Nanobody variants against a DUF7674 protein

The target was a DUF7674 domain-containing protein from Streptosporangiaceae.

Target sequence: MTYEDVVDRFVQEVPEFTSVWREHVADNGEVLPHVLFWHVTTFVLDAHERGDQKLVERCLDFLERALQSADVRVRELVGTSFVYSVGPWDSAVRDFIGTWPPLLREQAAHDGWQATEPRNKMR

Starting nanobody, numbered sequentially along the chain: EVQLVESGGGLVQPGGSLTLSCAASGFTVSNYHMAWYRQAPGKKRELVAFIFIPGFPVYMDSVKGRFTISRDNAKNSVYLQMNSLRAEDTAVYYCAAMDPRTSDESWGQGTLVTVSS

Predicted starting complex, target first:
């Protein structure tokens, strides 16, 4: 998996993403992998919110394999455009990130994810 | 509510430079993806530069090497340094903030850049 083929591989493995890819190309006239993978973030979060667990799992499994790529540009793409865009420091996504495959969860932890958050509401 | 105010546009000669500023209020710029777009007369609005939350920039090929997007979290502001300006850079430039999770967009009113001799 290389930086040059990662977008094509994602669309091939997750054909439900094709309409998002098509809209991206229409809007920009070219593929911008980092911007498109930010749209993978919103695509996955939307699928999670509507309860499409099989789609979420296919997306996360792809992204987990991408983090194992020998190409550092692919690993950086996933870390910067997907994991960071989810907002690992935010309690709103804490439980969702807790269900992620191990490399994605480790990246999120590096970026501020905590499995639990101390209570600090009462004064 | 989110509010974005662009400034720094004006008339400049080809080969010149300008710095555009985008001051944000109602949100913290470091929590959003930020971008500059432009729209020339009779043309579709196009992305110019994009900066991700951790500070990673992306540029369209037409401006790569000439324009630099940057963020100043202390001033809650985003900048576009434009060097080696060309006539085809003439456009209204818009600052945009994008929620990283929902893709909801907020836009400024724009600032006009005219590149003419």
């Amino acid at each position: 998996m290389t930086y040059e083929d990662v977008v094509d591989r994602f669309v091939q493995e997750v054909p439900e993403f094709t309409s998002v890819w098509r809209e991206h190309v229409a809007d920009n006239g070219e593929v911008l992998p980092h911007v498109l993978f930010w749209h993978v973030t919103t695509f996955v979060l939307d699928a999670h919110e509507r309860g499409d667990q099989k789609l979420v799992e296919r997306c996360l499994d792809f992204l987990e394999r991408a983090l194992q790529s020998a190409d550092v540009r692919v690993r950086e793409l996933v870390g910067t455009s997907f994991v960071y865009s989810v907002g690992p420091w935010d309690s709103a996504v804490r439980d969702f990130i807790g269900t992620w495959p191990p490399l994605l969860r480790e990246q999120a932890a590096h970026d501020g994810w905590q499995a639990t958050e101390p209570r600090n509401k009462m004064r | 509510e989110v509010q974005l105010v662009e400034s720094g546009g004006g008339l400049v000669q080809p080969g010149g430079s300008l710095t555009l500023s985008c001051a944000a209020s109602g949100f913290t710029v470091s929590n959003y993806h930020m971008a500059w777009y432009r729209q020339a007369p009779g043309k579709k609005r196009e992305l110019v530069a994009f900066i991700f939350i951790p500070g990673f920039p992306v540029y369209m090929d037409s401006v790569k090497g000439r324009f630099t997007i940057s963020r100043d979290n202390a001033k809650n502001s985003v900048y576009l340094q434009m060097n080696s300006l060309r006539a085809e850079d003439t456009a209204v430039y818009y600052c945009a903030a994008m929620d990283p999770r929902t893709s909801d967009e907020s836009w400024g009113q724009g600032t006009l850049v005219t590149v003419s001799s």

All structures and binding effects described here were computed, and none were measured.

The F56T+M98V mutant, modelled with the target, seemed a far weaker binder than its parent, the starting design. Binder F56 in CDR2 had rested against target H34 and T80, and M98 in CDR3 against target W38. Shorter, branched side chains may have fallen short of these surfaces, but the mutant gave no reliable complex to inspect.

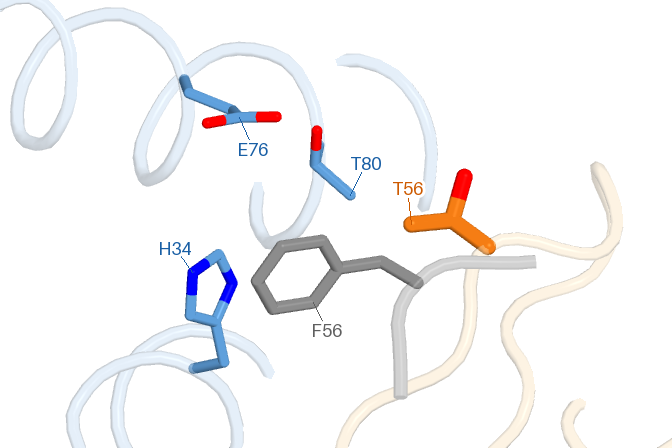
F56T near target H34, E76 and T80, with the old side chain gray, the new one orange and target residues blue. The close-ups each come from a single predicted structure, whose polar contacts are dashed; some don't hold up in repeat predictions, and the text doesn't count them.

H33F+F52I was predicted to weaken binding greatly. Binder H33 in CDR1 had touched target W38 and hydrogen-bonded to S85, while F52 in CDR2 had covered target H34, W38, T80 and S81. The mutant's placement was uncertain. Phenylalanine cannot supply that hydrogen bond and isoleucine lacks a flat ring, so either mutation could have been responsible.

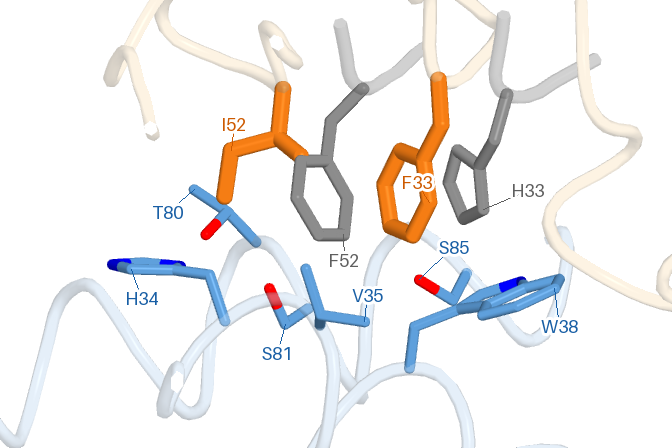
H33F+F52I near target H34, W38, S81 and S85.

My read on V58E was a probable large gain in predicted affinity. In CDR2, valine had touched only target H34. Glutamate also reached target L32 and hydrogen-bonded to the backbone of H34 and V35. A carboxylate suits the free backbone NH groups near the start of a helix, which plausibly explained the gain. Nearby packing shifted too, with binder F52 trading target T80 and S81 for V35. This mutant became the parent.

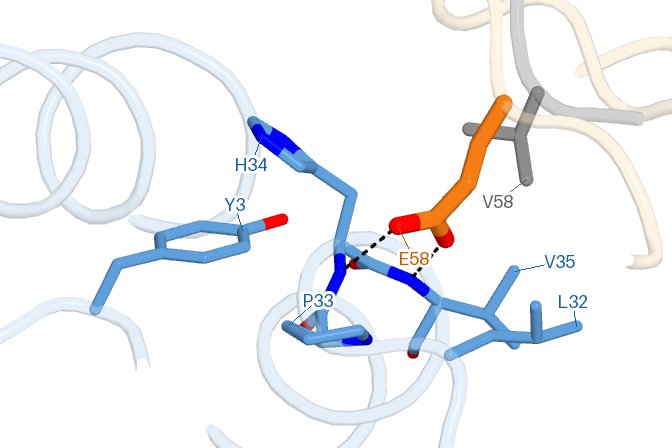
V58E beside target L32, P33, H34 and V35.

Taken as a pair, F50M+F52L appeared to favor binding in the model and was carried forward. In CDR2, M50 kept phenylalanine's contacts with target V35 and W38, while L52 met target S81 instead of H34 and V35. Binder E58 gained target P33, and binder S103 drew away from W38. Flexible methionine may have fitted better, though this comparison could not separate the mutations.

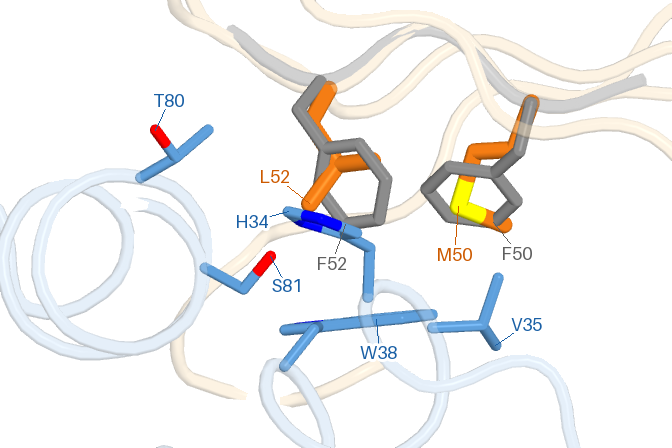
F50M+F52L among target H34, V35, W38 and S81.

Where P54N was made, predicted affinity fell steeply. Proline in CDR2 had lain against target T80 and Y84, and no dependable arrangement emerged for asparagine. In this parent, with leucine at binder position 52, the loop may have needed proline's rigidity or packing.

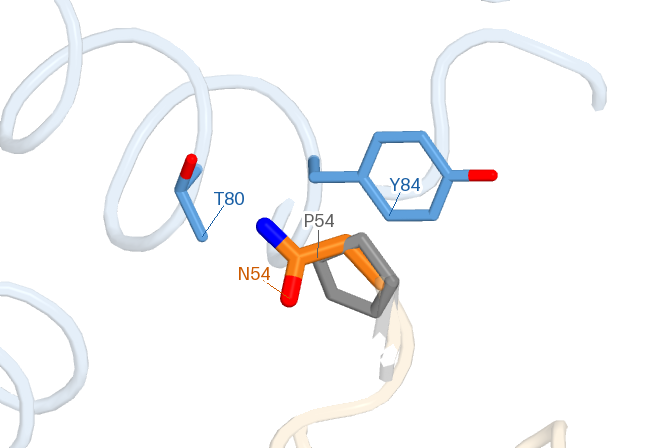
P54N overlaid on the parent's pose, beside target T80 and Y84.

L52F seemed to leave the binder about as potent as the parent in the calculations, and it was not kept. The restored ring touched target H34 and V35, whereas leucine had touched S81. This even exchange suggested that F50M had supplied the earlier pair's gain.

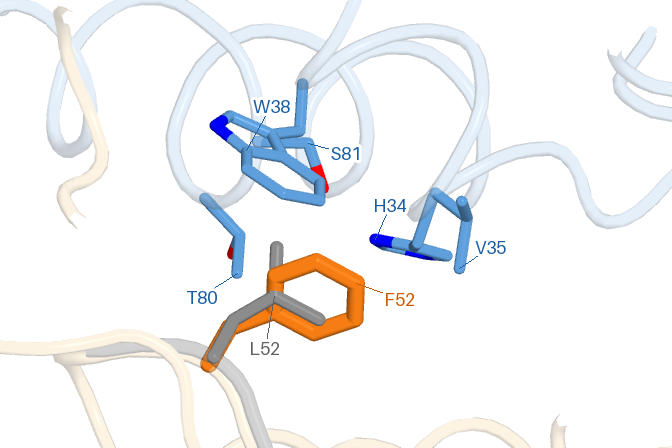
L52F near target H34, V35 and S81.

The modelled M98W+R101N mutant seemed a much weaker binder and could not be placed reliably. In CDR3, R101 had leaned on target L45, V86 and D90, hydrogen-bonding to the V86 backbone and forming a salt bridge with D90. Asparagine lacks that reach and charge, and tryptophan may have crowded the spot where binder M98 met target W38.

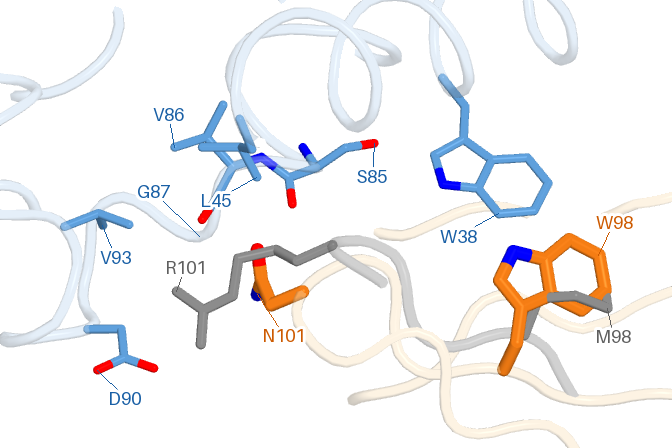
M98W+R101N overlaid on the parent's pose, near target W38, L45, V86 and D90.

F56L+S103N sharply weakened computed binding, leaving the geometry unresolved. Binder F56 had spanned target H34, E76 and T80, whereas S103 in CDR3 had only grazed target W38, H39 and T42. Losing the broad ring seemed the likelier cause, although neither mutation was tested alone.

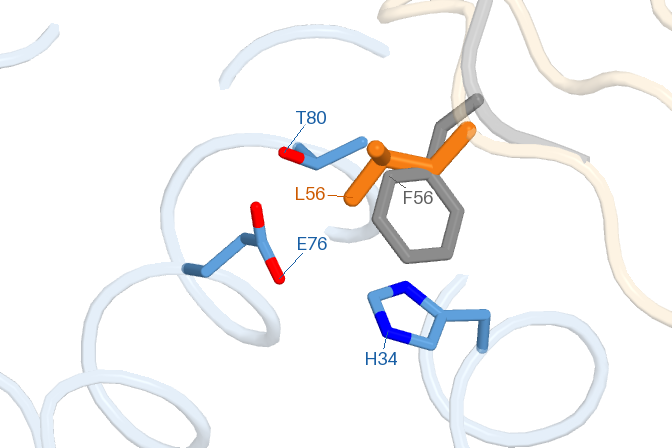
F56L overlaid on the parent's pose, near target H34, E76 and T80.

I read R101G+S103R as a probable large loss in predicted affinity. Glycine removed the side chain that had reached target L45, V86 and D90, and may have loosened CDR3. An arginine at the lightly engaged binder position 103 apparently could not compensate, though no trustworthy structure showed why.

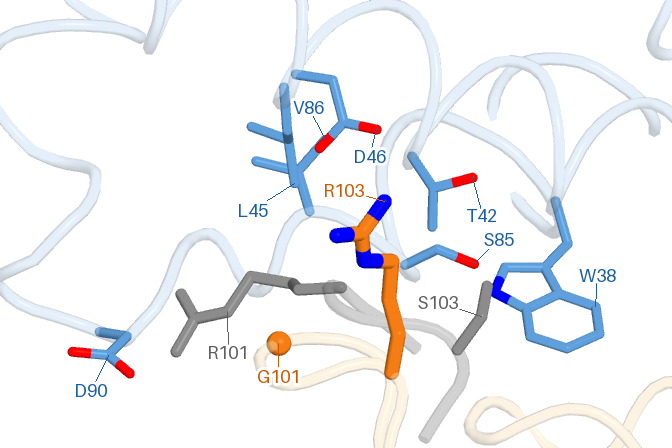
R101G+S103R overlaid on the parent's pose, near target W38, L45, V86 and D90.

Taken together, H33I+E58H appeared to strongly disfavor binding in the model, and the new contacts were uncertain. Isoleucine could not reproduce the hydrogen bond from binder H33 to target S85. Histidine was probably also a poor substitute for the carboxylate at the backbone of target H34 and V35.

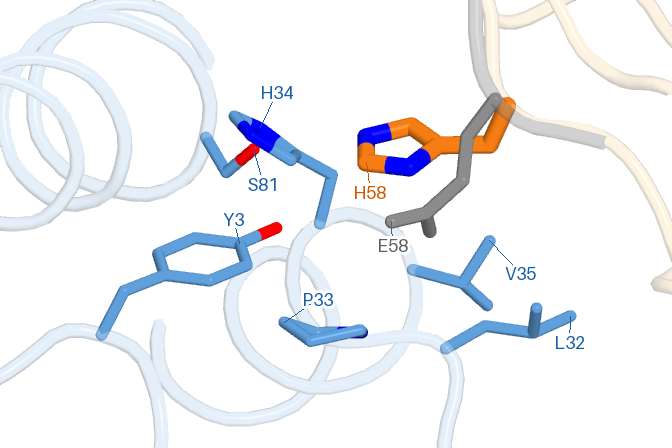
E58H overlaid on the parent's pose, beside target L32, P33, H34 and V35.

Where L52F+P54N was made, predicted affinity climbed, and this mutant became the parent. Binder position 52 exchanged target S81 for H34, V35 and T80. Binder N54 kept proline's contacts with target T80 and Y84 and added a hydrogen bond to T80. Elsewhere, binder I53 reached target W89, S103 returned to target W38, and E58 gained another hydrogen bond to target H34.

Separately, L52F had been neutral and P54N very damaging, so the benefit depended on the combination. Perhaps the ring, by resting on target T80, held the loop where asparagine could make its bond.

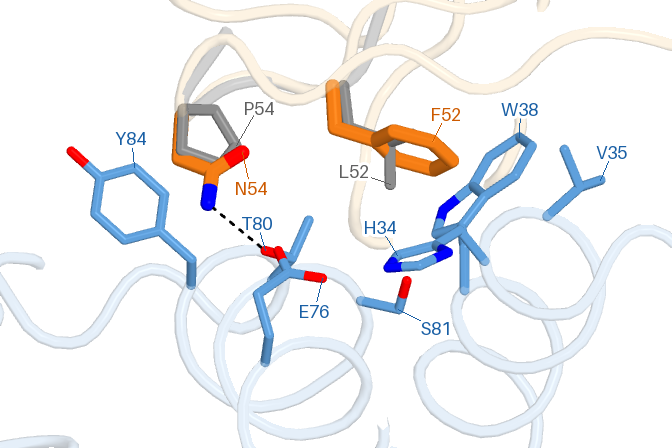
L52F+P54N among target H34, V35, T80 and Y84.

F56K+E58T was expected to render the binder far less potent than the new parent, and yielded no convincing complex. Lysine replaced the ring lying across target H34, E76 and T80, while threonine was probably too short to keep glutamate's bonds to target H34 and V35. Any attraction between lysine and target E76 was apparently insufficient.

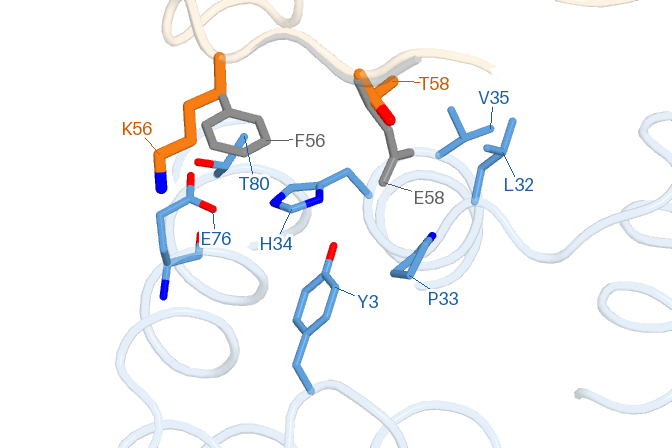
F56K+E58T overlaid on the parent's pose, near target H34, V35, E76 and T80.

Modelled with the target, P100V+S103M seemed a far weaker binder. Its local contacts did not explain this: V100 in CDR3 kept proline's backbone hydrogen bond to target W38 and its contact with S85, and M103 added target H39 and T42 to W38. The cost may have arisen elsewhere, since binder H33 lost its bond to target S85, E58 lost one to target H34, and F52 left target T80.

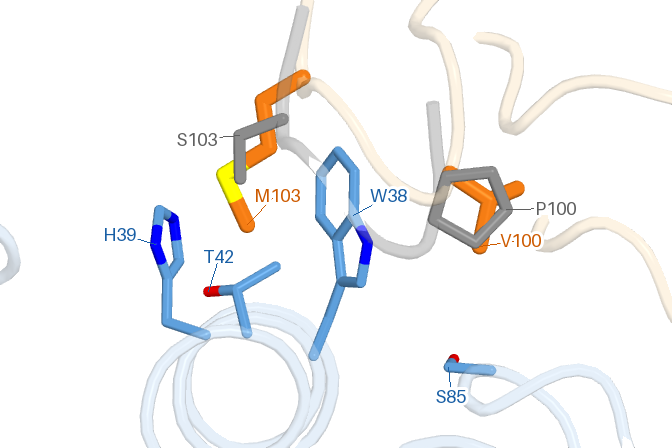
P100V+S103M beside target W38, H39, T42 and S85.

F52Y+P100A was predicted to impair binding severely, with no well-defined placement. Tyrosine's hydroxyl may have fitted poorly where binder F52 met target H34, V35 and T80. Alternatively, alanine may have relaxed the CDR3 backbone that proline had presented to target W38 and S85.

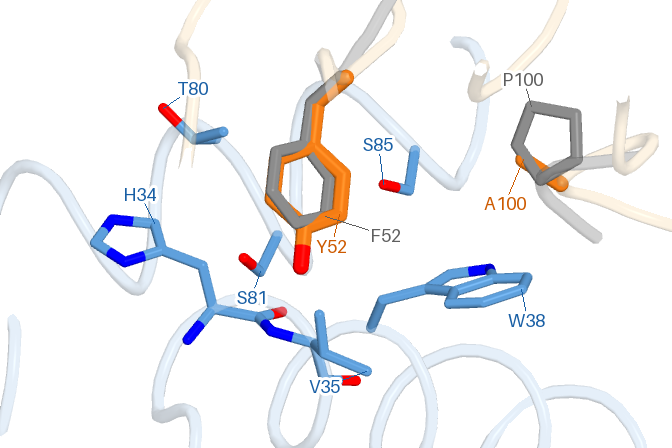
F52Y+P100A overlaid on the parent's pose, near target H34, V35, W38, T80 and S85.

My reading of R101T+S103T was a probable loss in computed affinity. Binder T101 still touched target L45 and V86, and T103 still met target W38. Arginine's salt bridge to target D90 and its bond to the V86 backbone were gone, suggesting that packing alone did not replace them.

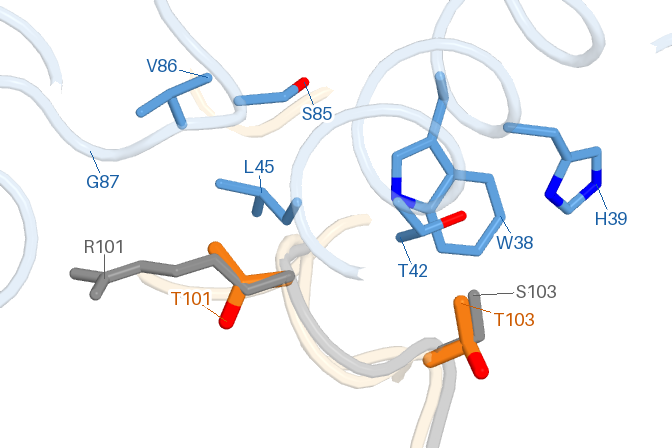
R101T+S103T near target W38, L45 and V86.

Considered together, E58D+D99A appeared to disfavor binding in the model. Aspartate kept the charge but, being one methylene shorter, lost the hydrogen bonds and merely brushed target L32 and H34. Binder position 99 in CDR3 hardly met target W38 before or after, so lost reach at 58 seemed the likelier cause, though an effect on loop shape remained possible.

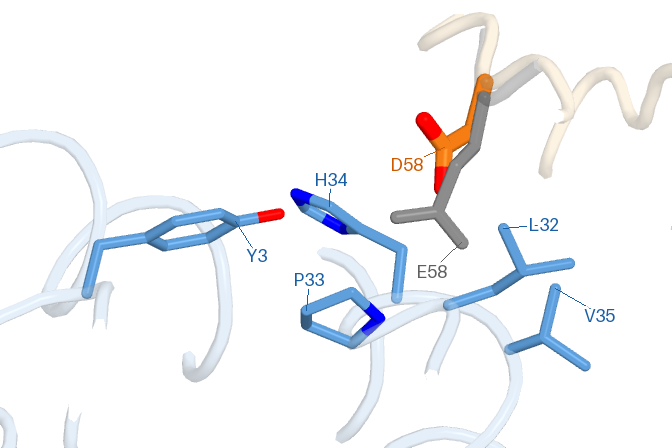
E58D beside target L32, P33, H34 and V35.

The best design overall carried F50M+P54N+V58E, with F52 restored, and was predicted to bind far better than the start, through a confidently modelled interface.

Final sequence: EVQLVESGGGLVQPGGSLTLSCAASGFTVSNYHMAWYRQAPGKKRELVAMIFINGFPEYMDSVKGRFTISRDNAKNSVYLQMNSLRAEDTAVYYCAAMDPRTSDESWGQGTLVTVSS

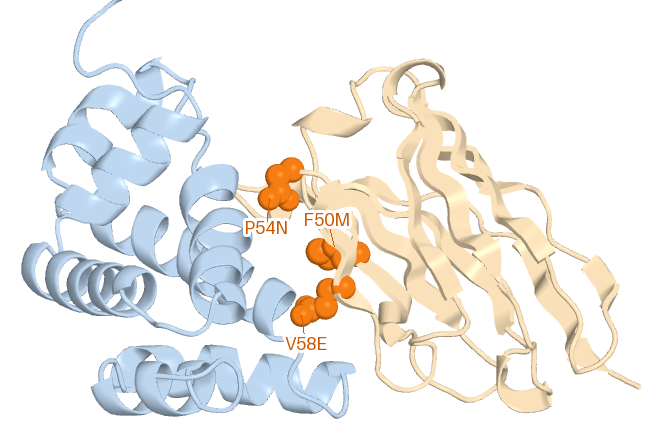
The whole final complex, with the target pale blue, the binder pale orange and the side chains of F50M+P54N+V58E as orange spheres.

For this target, the predictions favored glutamate at binder position 58, long enough to bond to the backbone of target H34 and V35, and arginine at 101, reaching target V86 and D90. They favored phenylalanines at 52 and 56 against target H34 and T80, and methionine at 50 against target V35 and W38. Asparagine at 54 helped with F52 beside it, but hurt with L52. Around target W38, the best design retained binder H33, M98, P100 and a small S103.

The changes to avoid were shortening binder residues 58 or 101, replacing the ring at 56, and adding bulk at 98 or 103. Those warnings all came from paired mutations, so each position's share of the predicted loss remained uncertain.